Nanobody variants against a DUF4258 domain-containing protein

The target is a DUF4258 domain-containing protein from Spirosomataceae, and the sequence used may be a single domain of it.

Target sequence: MANRSHFKFSTHALEQMFIREISAEEIMEVIYDPDAIYKEENEHLIYQKVLTRNGADFLYRVFVNPDKIPNLIKTAYRTSKINKYL

Starting binder, a nanobody (VHH): QVQLQESGGGLVQAGGSLRLSCAASEHTGNIEIMGWFRQAPGKEREFVAAINWSDGTTYYADSVKGRFTISRDNAKRTQYLQMSSLKPEDTAVYYCAALVPSGSGSLRGASDYWGQGTQVTVSS

Here is the predicted structure of the unmutated complex.
């Protein structure tokens, strides 16, 4: 189980959290208890999890550069197009 | 309903300083993160600085590092942005923003709250 001190938000991720109304609690839930983790070609990671918001399910996707210490959260979003990323 | 009250904007000469303040009402709830964004005419709104309310961790855009300092006073539910060594490119409307957990249960989403903005103008 990863410690919360192992991750830091980028300034872009913070901007996206405000614009998209994604809480730090939601991001940490995705990171520490993901449904899946995918690796991109550049070895960066995508943590994802289906979460319910206002009675509807969304896939939350959190993009992480694991080469940074602490690991850097690059951006995050949620999408109703869940099957696209299964 | 006004949830965030900004103050401290104005006109200042290059090289000068200003201090912005933003107070969150008690009805805003538990603050997760507060921060500042700015928007110059014809440009997109951009991140300036933020502070994690619980542990005080600060974040700065590269363009303001070393010149701006964000701080908080938990008792007053107020954040401050001390702006020093101001440049004409810092001219913008500055918006206070807050992320506040909303909803019920153990895992909550967020609501974002925004002030109406305060003008900062830096003359050469």
């Amino acid at each position: 189980m990863a410690n919360r001190s192992h991750f830091k938000f980028s300034t872009h991720a913070l901007e996206q959290m405000f614009i998209r109304e994604i809480s730090a609690e939601e991001i940490m839930e995705v990171i520490y208890d993901p449904d899946a983790i995918y690796k991109e070609e550049n070895e960066h990671l995508i943590y994802q999890k289906v979460l319910t918001r206002n009675g509807a399910d969304f896939l939350y996707r959190v993009f992480v550069n694991p080469d940074k210490i602490p690991n850097l959260i690059k951006t995050a979003y949620r999408t109703s197009k869940i099957n696209k990323y299964l | 309903q006004v949830q965030l009250q900004e103050s401290g904007g104005g006109l200042v000469q290059a090289g000068g300083s200003l201090r912005l303040s933003c107070a969150a009402s008690e009805h805003t709830g538990n603050i997760e993160i507060m921060g500042w964004f700015r928007q110059a005419p014809g440009k997109e709104r951009e991140f300036v600085a933020a502070i994690n309310w619980s542990d005080g961790t600060t974040y700065y855009a590269d363009s303001v590092k070393g010149r701006f300092t964000i701080s908080r006073d938990n008792a007053k539910r107020t954040q401050y942005l001390q702006m020093s060594s101001l440049k004409p490119e810092d001219t913008a409307v500055y918006y206070c923003a807050a992320l506040v957990p909303s909803g019920s249960g153990s895992l909550r989403g967020a609501s974002d709250y925004w002030g109406q903005g305060t003008q900062v103008t830096v003359s050469s």

The site on the target is mostly helical. It includes a hydrophobic patch of Leu14, Met17 and Phe18, a loop from Glu21 to Ser23, and an acidic stretch bearing Glu25, Glu26 and Glu29. Strands contribute Phe9, Leu51 and Arg53. Numbering runs sequentially along each chain and follows no antibody scheme.

All structures and binding effects here are computed estimates that await experimental confirmation. Each candidate carries one swap and is compared with the current lead, initially the starting binder.

1. Predicted binding of the target deteriorates after A97L. Ala97, in the binder's CDR3, rests against target Phe18, and with leucine there the complex has no reliable pose. Both side chains are hydrophobic, so the likely problem is a shortage of room beside the ring. Ala97 stays.

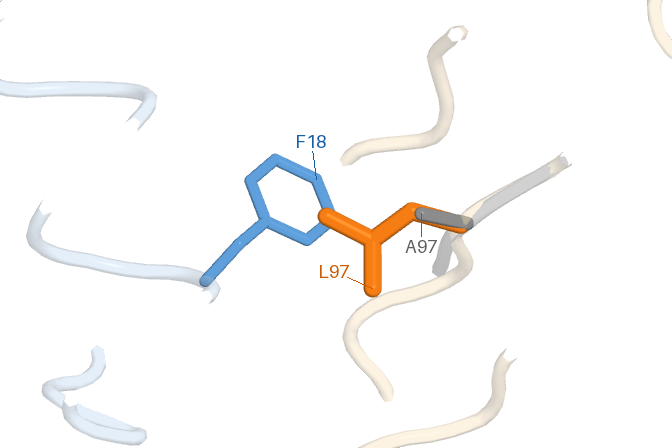
A97L beside target Phe18, overlaid on the earlier pose, with the old side chain gray, the new one orange and target residues blue. Each close-up shows one of several predicted models, with close polar atoms joined by dashes; the text counts only contacts that most of the models share.

2. If L99F is engineered into the binder, the target is expected to find it a far looser partner. Leu99 in CDR3 nestles against target Met17 and Phe18, whereas the phenylalanine candidate cannot be placed with confidence. A larger, rigid ring may fit poorly there despite its suitable chemistry.

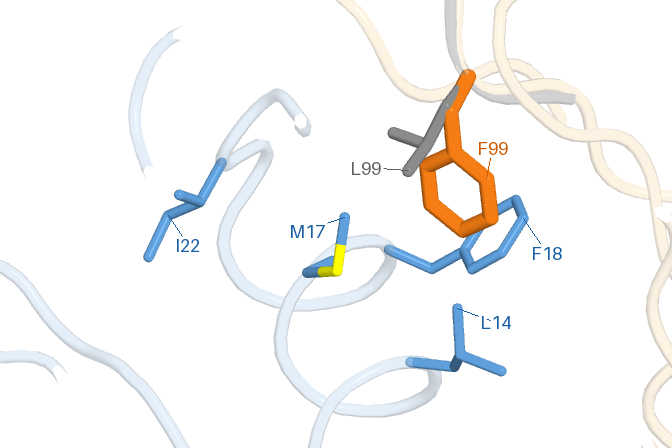
L99F overlaid on the earlier pose, with target Leu14, Met17, Phe18 and Ile22.

3. Owing to L99E, the modelled complex weakens greatly. Leucine's contact with target Met17 and Phe18 gives way to an uncertain arrangement. Burying a carboxylate against these nonpolar side chains would probably strip it of water without supplying a compensating partner.

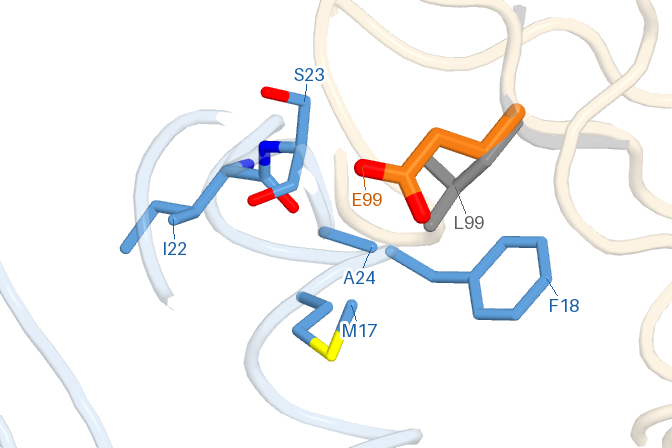
L99E overlaid on the earlier pose, near target Met17, Phe18 and Ile22 to Ala24.

4. Computed binding falls sharply after L99A. No dependable pose emerges, and a methyl group is presumably too short to fill the space that leucine occupies against target Met17 and Phe18. The current lead is unchanged.

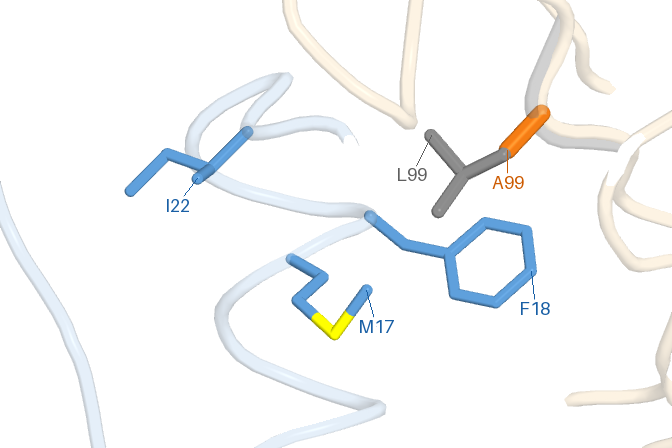
L99A overlaid on the earlier pose, with target Met17, Phe18 and Ile22.

5. With E32W built in, the binder is predicted to be a much looser partner. Glu32 in CDR1 lies against target Ser23 and Ala24 and hydrogen-bonds to the backbone of Ala24 and Glu25, despite the latter's like charge. Tryptophan leaves the binder without a settled position. Its bulky indole may be hard to accommodate at this polar spot.

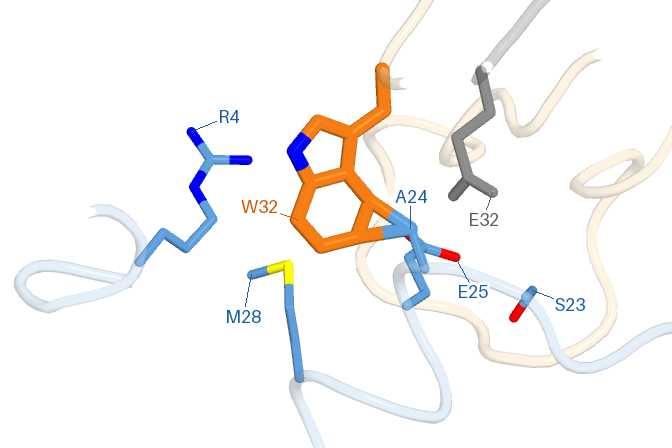
E32W with target Arg4, Ser23, Ala24, Glu25 and Met28.

6. S111Y greatly weakens the predicted complex. Ser111 in CDR3 only grazes target Glu21, yet the tyrosine candidate has no trustworthy pose. A position with little contact does not necessarily have space for a ring.

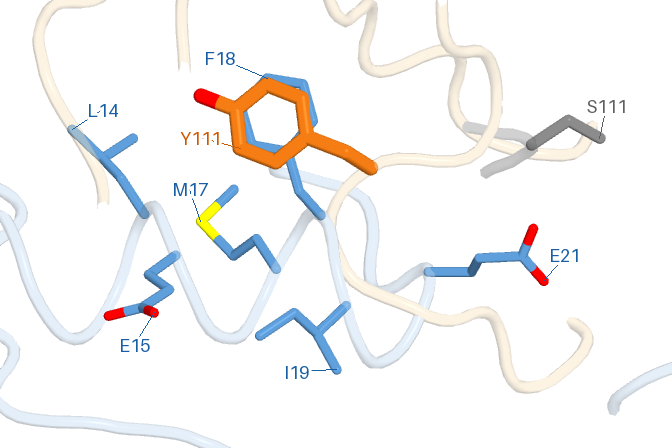
S111Y overlaid on the earlier pose, near target Met17, Phe18, Ile19 and Glu21.

7. Modelled binding deteriorates after L99V, and the binder's placement becomes uncertain. Valine is hydrophobic, but it is shorter than leucine and branches nearer the backbone, so it may not reach target Met17 and Phe18 as well. Together, the swaps here suggest that both shape and nonpolar character matter. Leu99 stays.

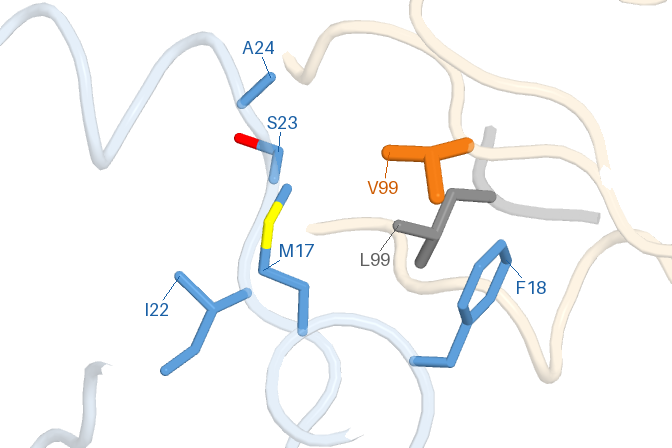
L99V with target Met17, Phe18 and Ile22 to Ala24.

8. If the binder carries D112W, the target is expected to hold it far more loosely. Asp112 in CDR3 touches target Glu21 and hydrogen-bonds to it through its own backbone, although the negative charges sit close together. Tryptophan removes that pairing but yields no credible pose, perhaps because its bulk outweighs any electrostatic relief.

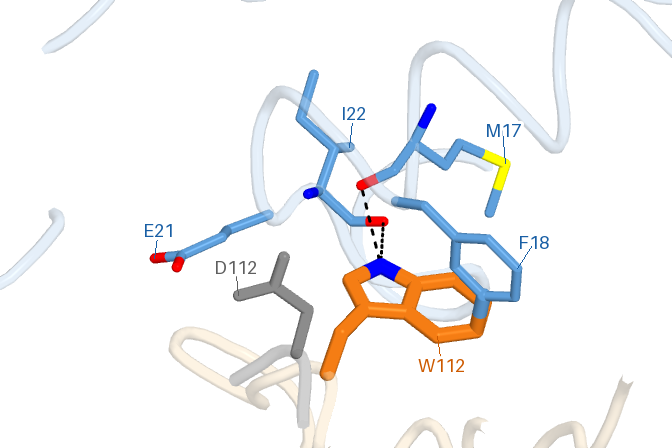
D112W with target Met17, Phe18, Glu21 and Ile22.

9. Owing to P101L, the computed complex strengthens greatly. Pro101 in CDR3 has no consistent target contact, while leucine leans on target Glu25. Binder Arg108 also gains packing against Glu25, and binder Ala110 against target Glu21. Leucine can cover the nonpolar stem of a glutamate, and removing proline's backbone constraint may help the loop settle. This candidate becomes the current lead.

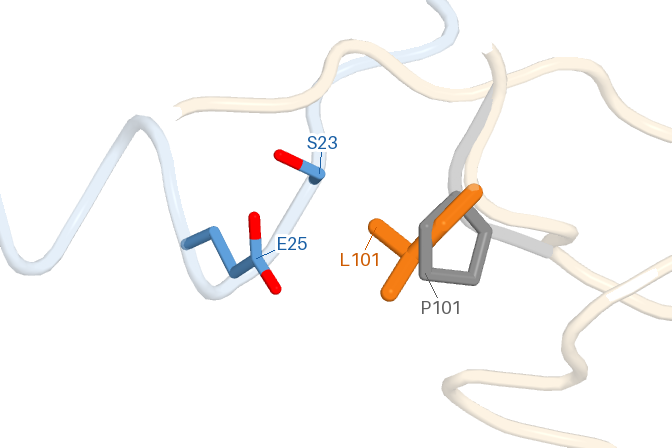
P101L with target Ser23 and Glu25.

10. Predicted binding remains comparable after E32Y. The binder adopts a different pose, in which Tyr32 meets target Leu14 instead of making glutamate's contacts with Ser23 to Glu25. The similar outcome therefore does not show that the side chains do the same job. The current lead keeps Glu32.

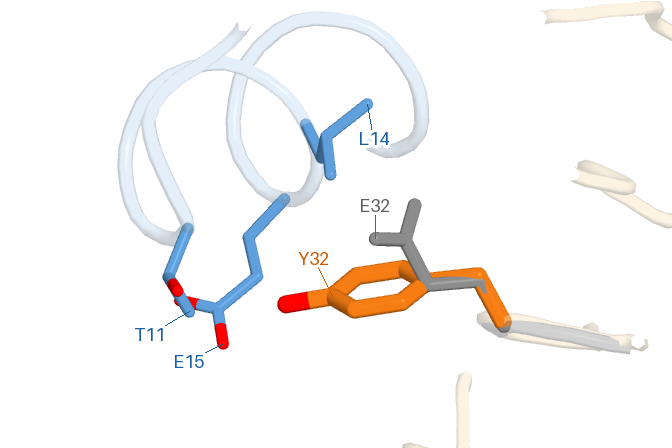
E32Y with target Thr11, Leu14 and Glu15, the old binder overlaid on the new pose.

11. With D112Y in place, the binder is modelled as a far looser partner. Aspartate engages target Glu21, whereas tyrosine lies against Glu21 and Ile22 and hydrogen-bonds to the backbone from Glu21 to Ser23. However, binder Leu99 leaves target Met17, and binder Arg108 loses its backbone hydrogen bonds to target Ser23 and Glu25. These losses appear to outweigh the local gains.

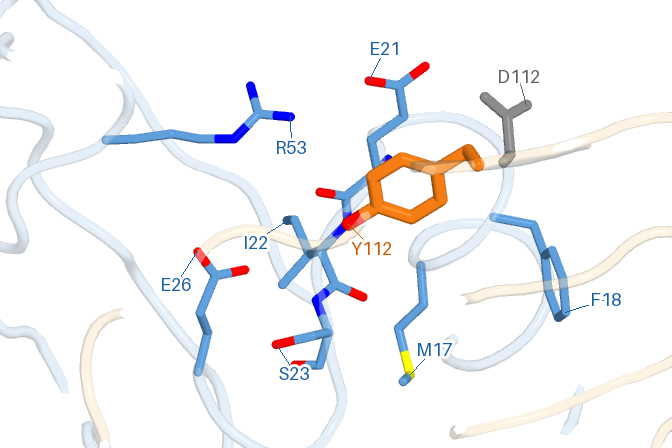
D112Y with target Met17, Phe18, Glu21 to Ser23, Glu26 and Arg53.

12. Owing to S111M, the predicted complex weakens severely. Serine's faint contact with target Glu21 gives way to a binder that cannot be positioned reliably. Flexible methionine fares poorly just as tyrosine does, which suggests a need for a small residue here.

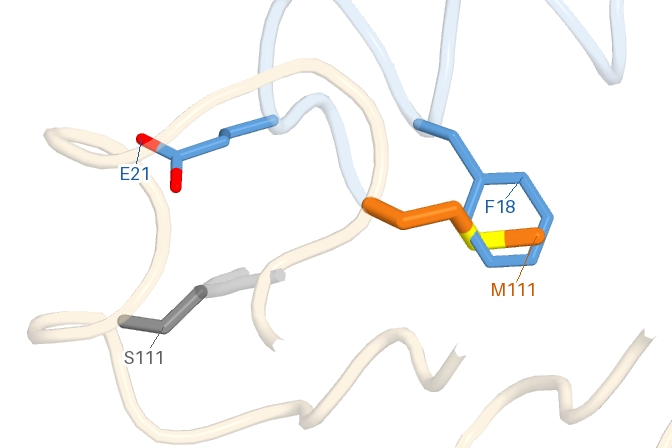
S111M overlaid on the earlier pose, with target Phe18 and Glu21.

13. Computed binding drops steeply after G109K. Gly109 in CDR3 only brushes target Ser23 and Glu26, and the lysine candidate has no well-defined pose. A positive charge could in principle suit Glu26, but the loop may depend on glycine's small size or backbone freedom.

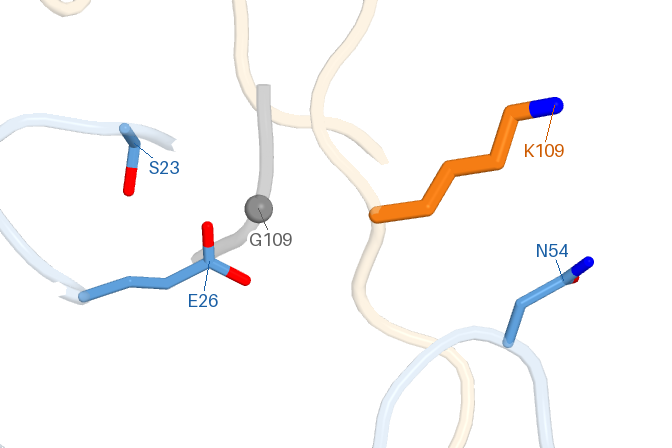
G109K with target Ser23, Glu26 and Asn54.

14. If A98V is introduced, the target is expected to find the binder a much looser partner. Either residue at this CDR3 position makes only marginal contact with target Phe18. Elsewhere, binder Ala110 gains target Ile22, but binder Leu107 loses its packing against target Glu25, Glu26 and Glu29. The added bulk may act indirectly by shifting the loop.

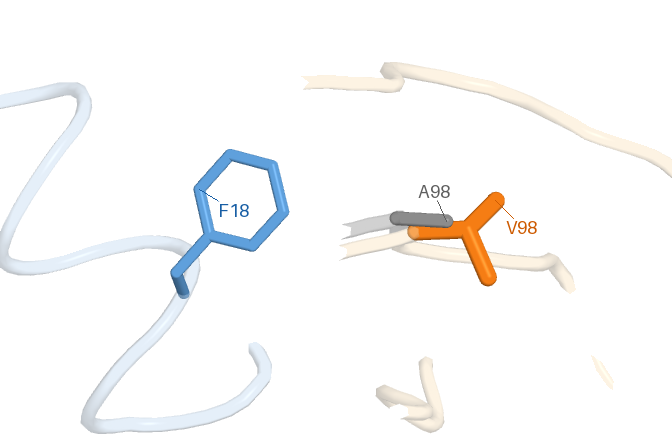
A98V beside target Phe18.

15. I33F strengthens the modelled complex. Ile33 in CDR1 contacts only target Phe18, while phenylalanine reaches Phe9, Leu14 and Met17 as well. The broad ring seems to cover the hydrophobic patch more fully, although the binder's framework Phe47 loses contact with Leu14. This candidate, carrying I33F/P101L, becomes the current lead.

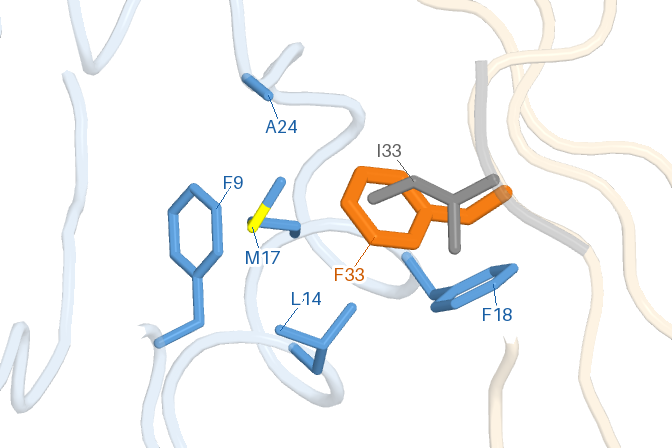
I33F with target Phe9, Leu14, Met17, Phe18 and Ala24.

16. Predicted binding stays about the same after D112E. Glutamate preserves aspartate's backbone hydrogen bond and packing with target Glu21, along with the close approach of like charges. The extra methylene appears to change little, and the swap is not carried forward.

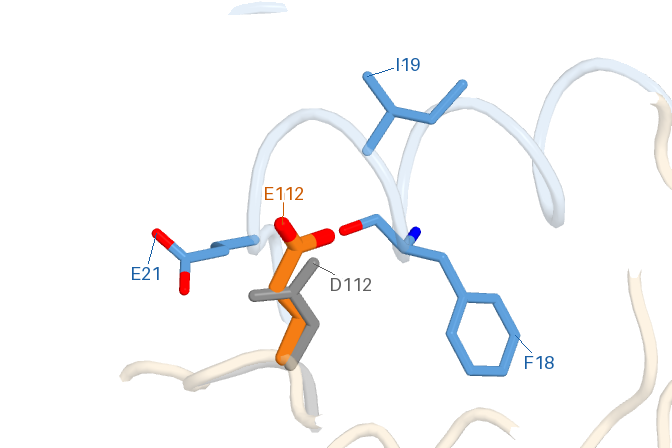
D112E with target Phe18, Ile19 and Glu21.

17. With A98Y engineered in, the binder is predicted to be a far looser partner. Tyrosine, like alanine, scarcely meets target Phe18, so the contacts do not explain the result. Taken with valine, it suggests that this position tolerates little added bulk.

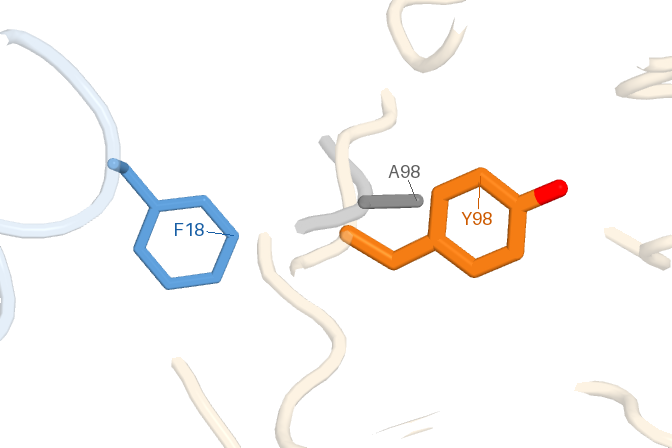
A98Y beside target Phe18.

18. Owing to D112T, the computed complex strengthens. Threonine keeps the backbone hydrogen bond to target Glu21, and also rests against target Phe18 and hydrogen-bonds to its backbone. Binder Ala50 in CDR2 gains contact with Phe18, while binder Phe33 loses target Phe9. A compact, neutral side chain plausibly relieves repulsion from Glu21 without crowding the loop. The swap joins the current lead.

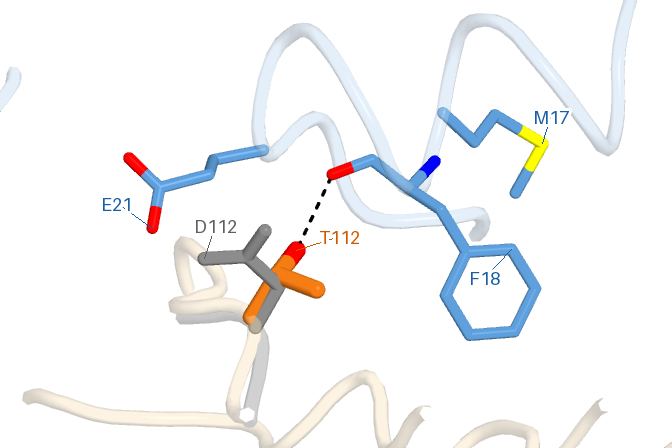
D112T with target Met17, Phe18 and Glu21.

19. If T112Y is introduced, the target is expected to hold the binder far more loosely. Tyrosine touches target Phe18, Glu21 and Ile22, trading threonine's hydrogen bonds for bonding to the Ile22 backbone. Binder Phe33 regains target Phe9, but binder Ala50 leaves Phe18, and binder Glu32 loses its contact with target Ser23 and its bond to the Glu25 backbone. A large ring here again seems to disturb the wider interface. Thr112 stays.

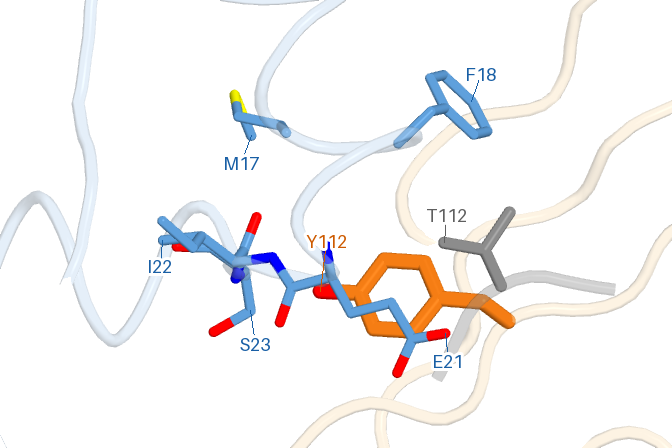
T112Y with target Met17, Phe18 and Glu21 to Ser23.

The best design overall carries I33F/P101L/D112T. It is predicted to bind far better than the starting binder, and its interface is modelled with confidence.

Final sequence: QVQLQESGGGLVQAGGSLRLSCAASEHTGNIEFMGWFRQAPGKEREFVAAINWSDGTTYYADSVKGRFTISRDNAKRTQYLQMSSLKPEDTAVYYCAALVLSGSGSLRGASTYWGQGTQVTVSS

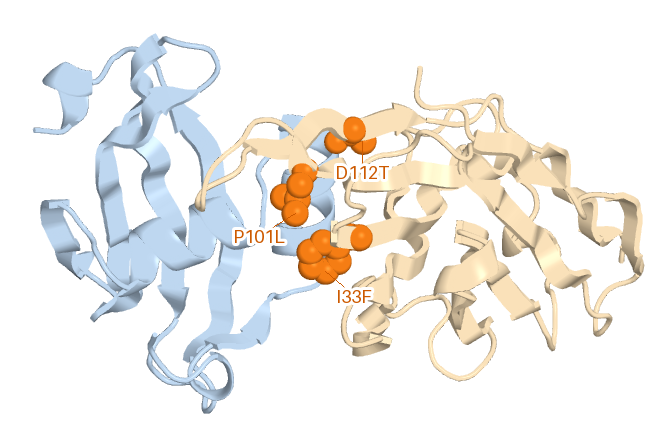
The whole final complex, with the target pale blue, the binder pale orange and the side chains that differ from the start as orange spheres.

Against this target, the predictions favor closely fitted nonpolar cover for Leu14, Met17 and Phe18. On the binder, that means an aromatic ring at position 33, leucine at 99 and a small alanine at 97. Binder Phe37, Phe47, Ala50 and Tyr59 also meet this patch in the final model, though no swap tests them.

Along the target's acidic stretch, the favored binder sets Leu101 against Glu25 and keeps the contacts of its own Leu107 and Arg108, including the arginine's salt bridge to Glu25. Binder Glu32 hydrogen-bonds to the target backbone nearby, and the backbone of binder Ala110 bonds to target Arg53. Beside target Glu21, position 112 does best with small, neutral threonine.

The predictions disfavor aromatic rings at binder position 112, tryptophan at 32, larger residues at 97, 98, 109 and 111, and every tested replacement for Leu99. They favor added contact when the rest of the interface stays largely in place.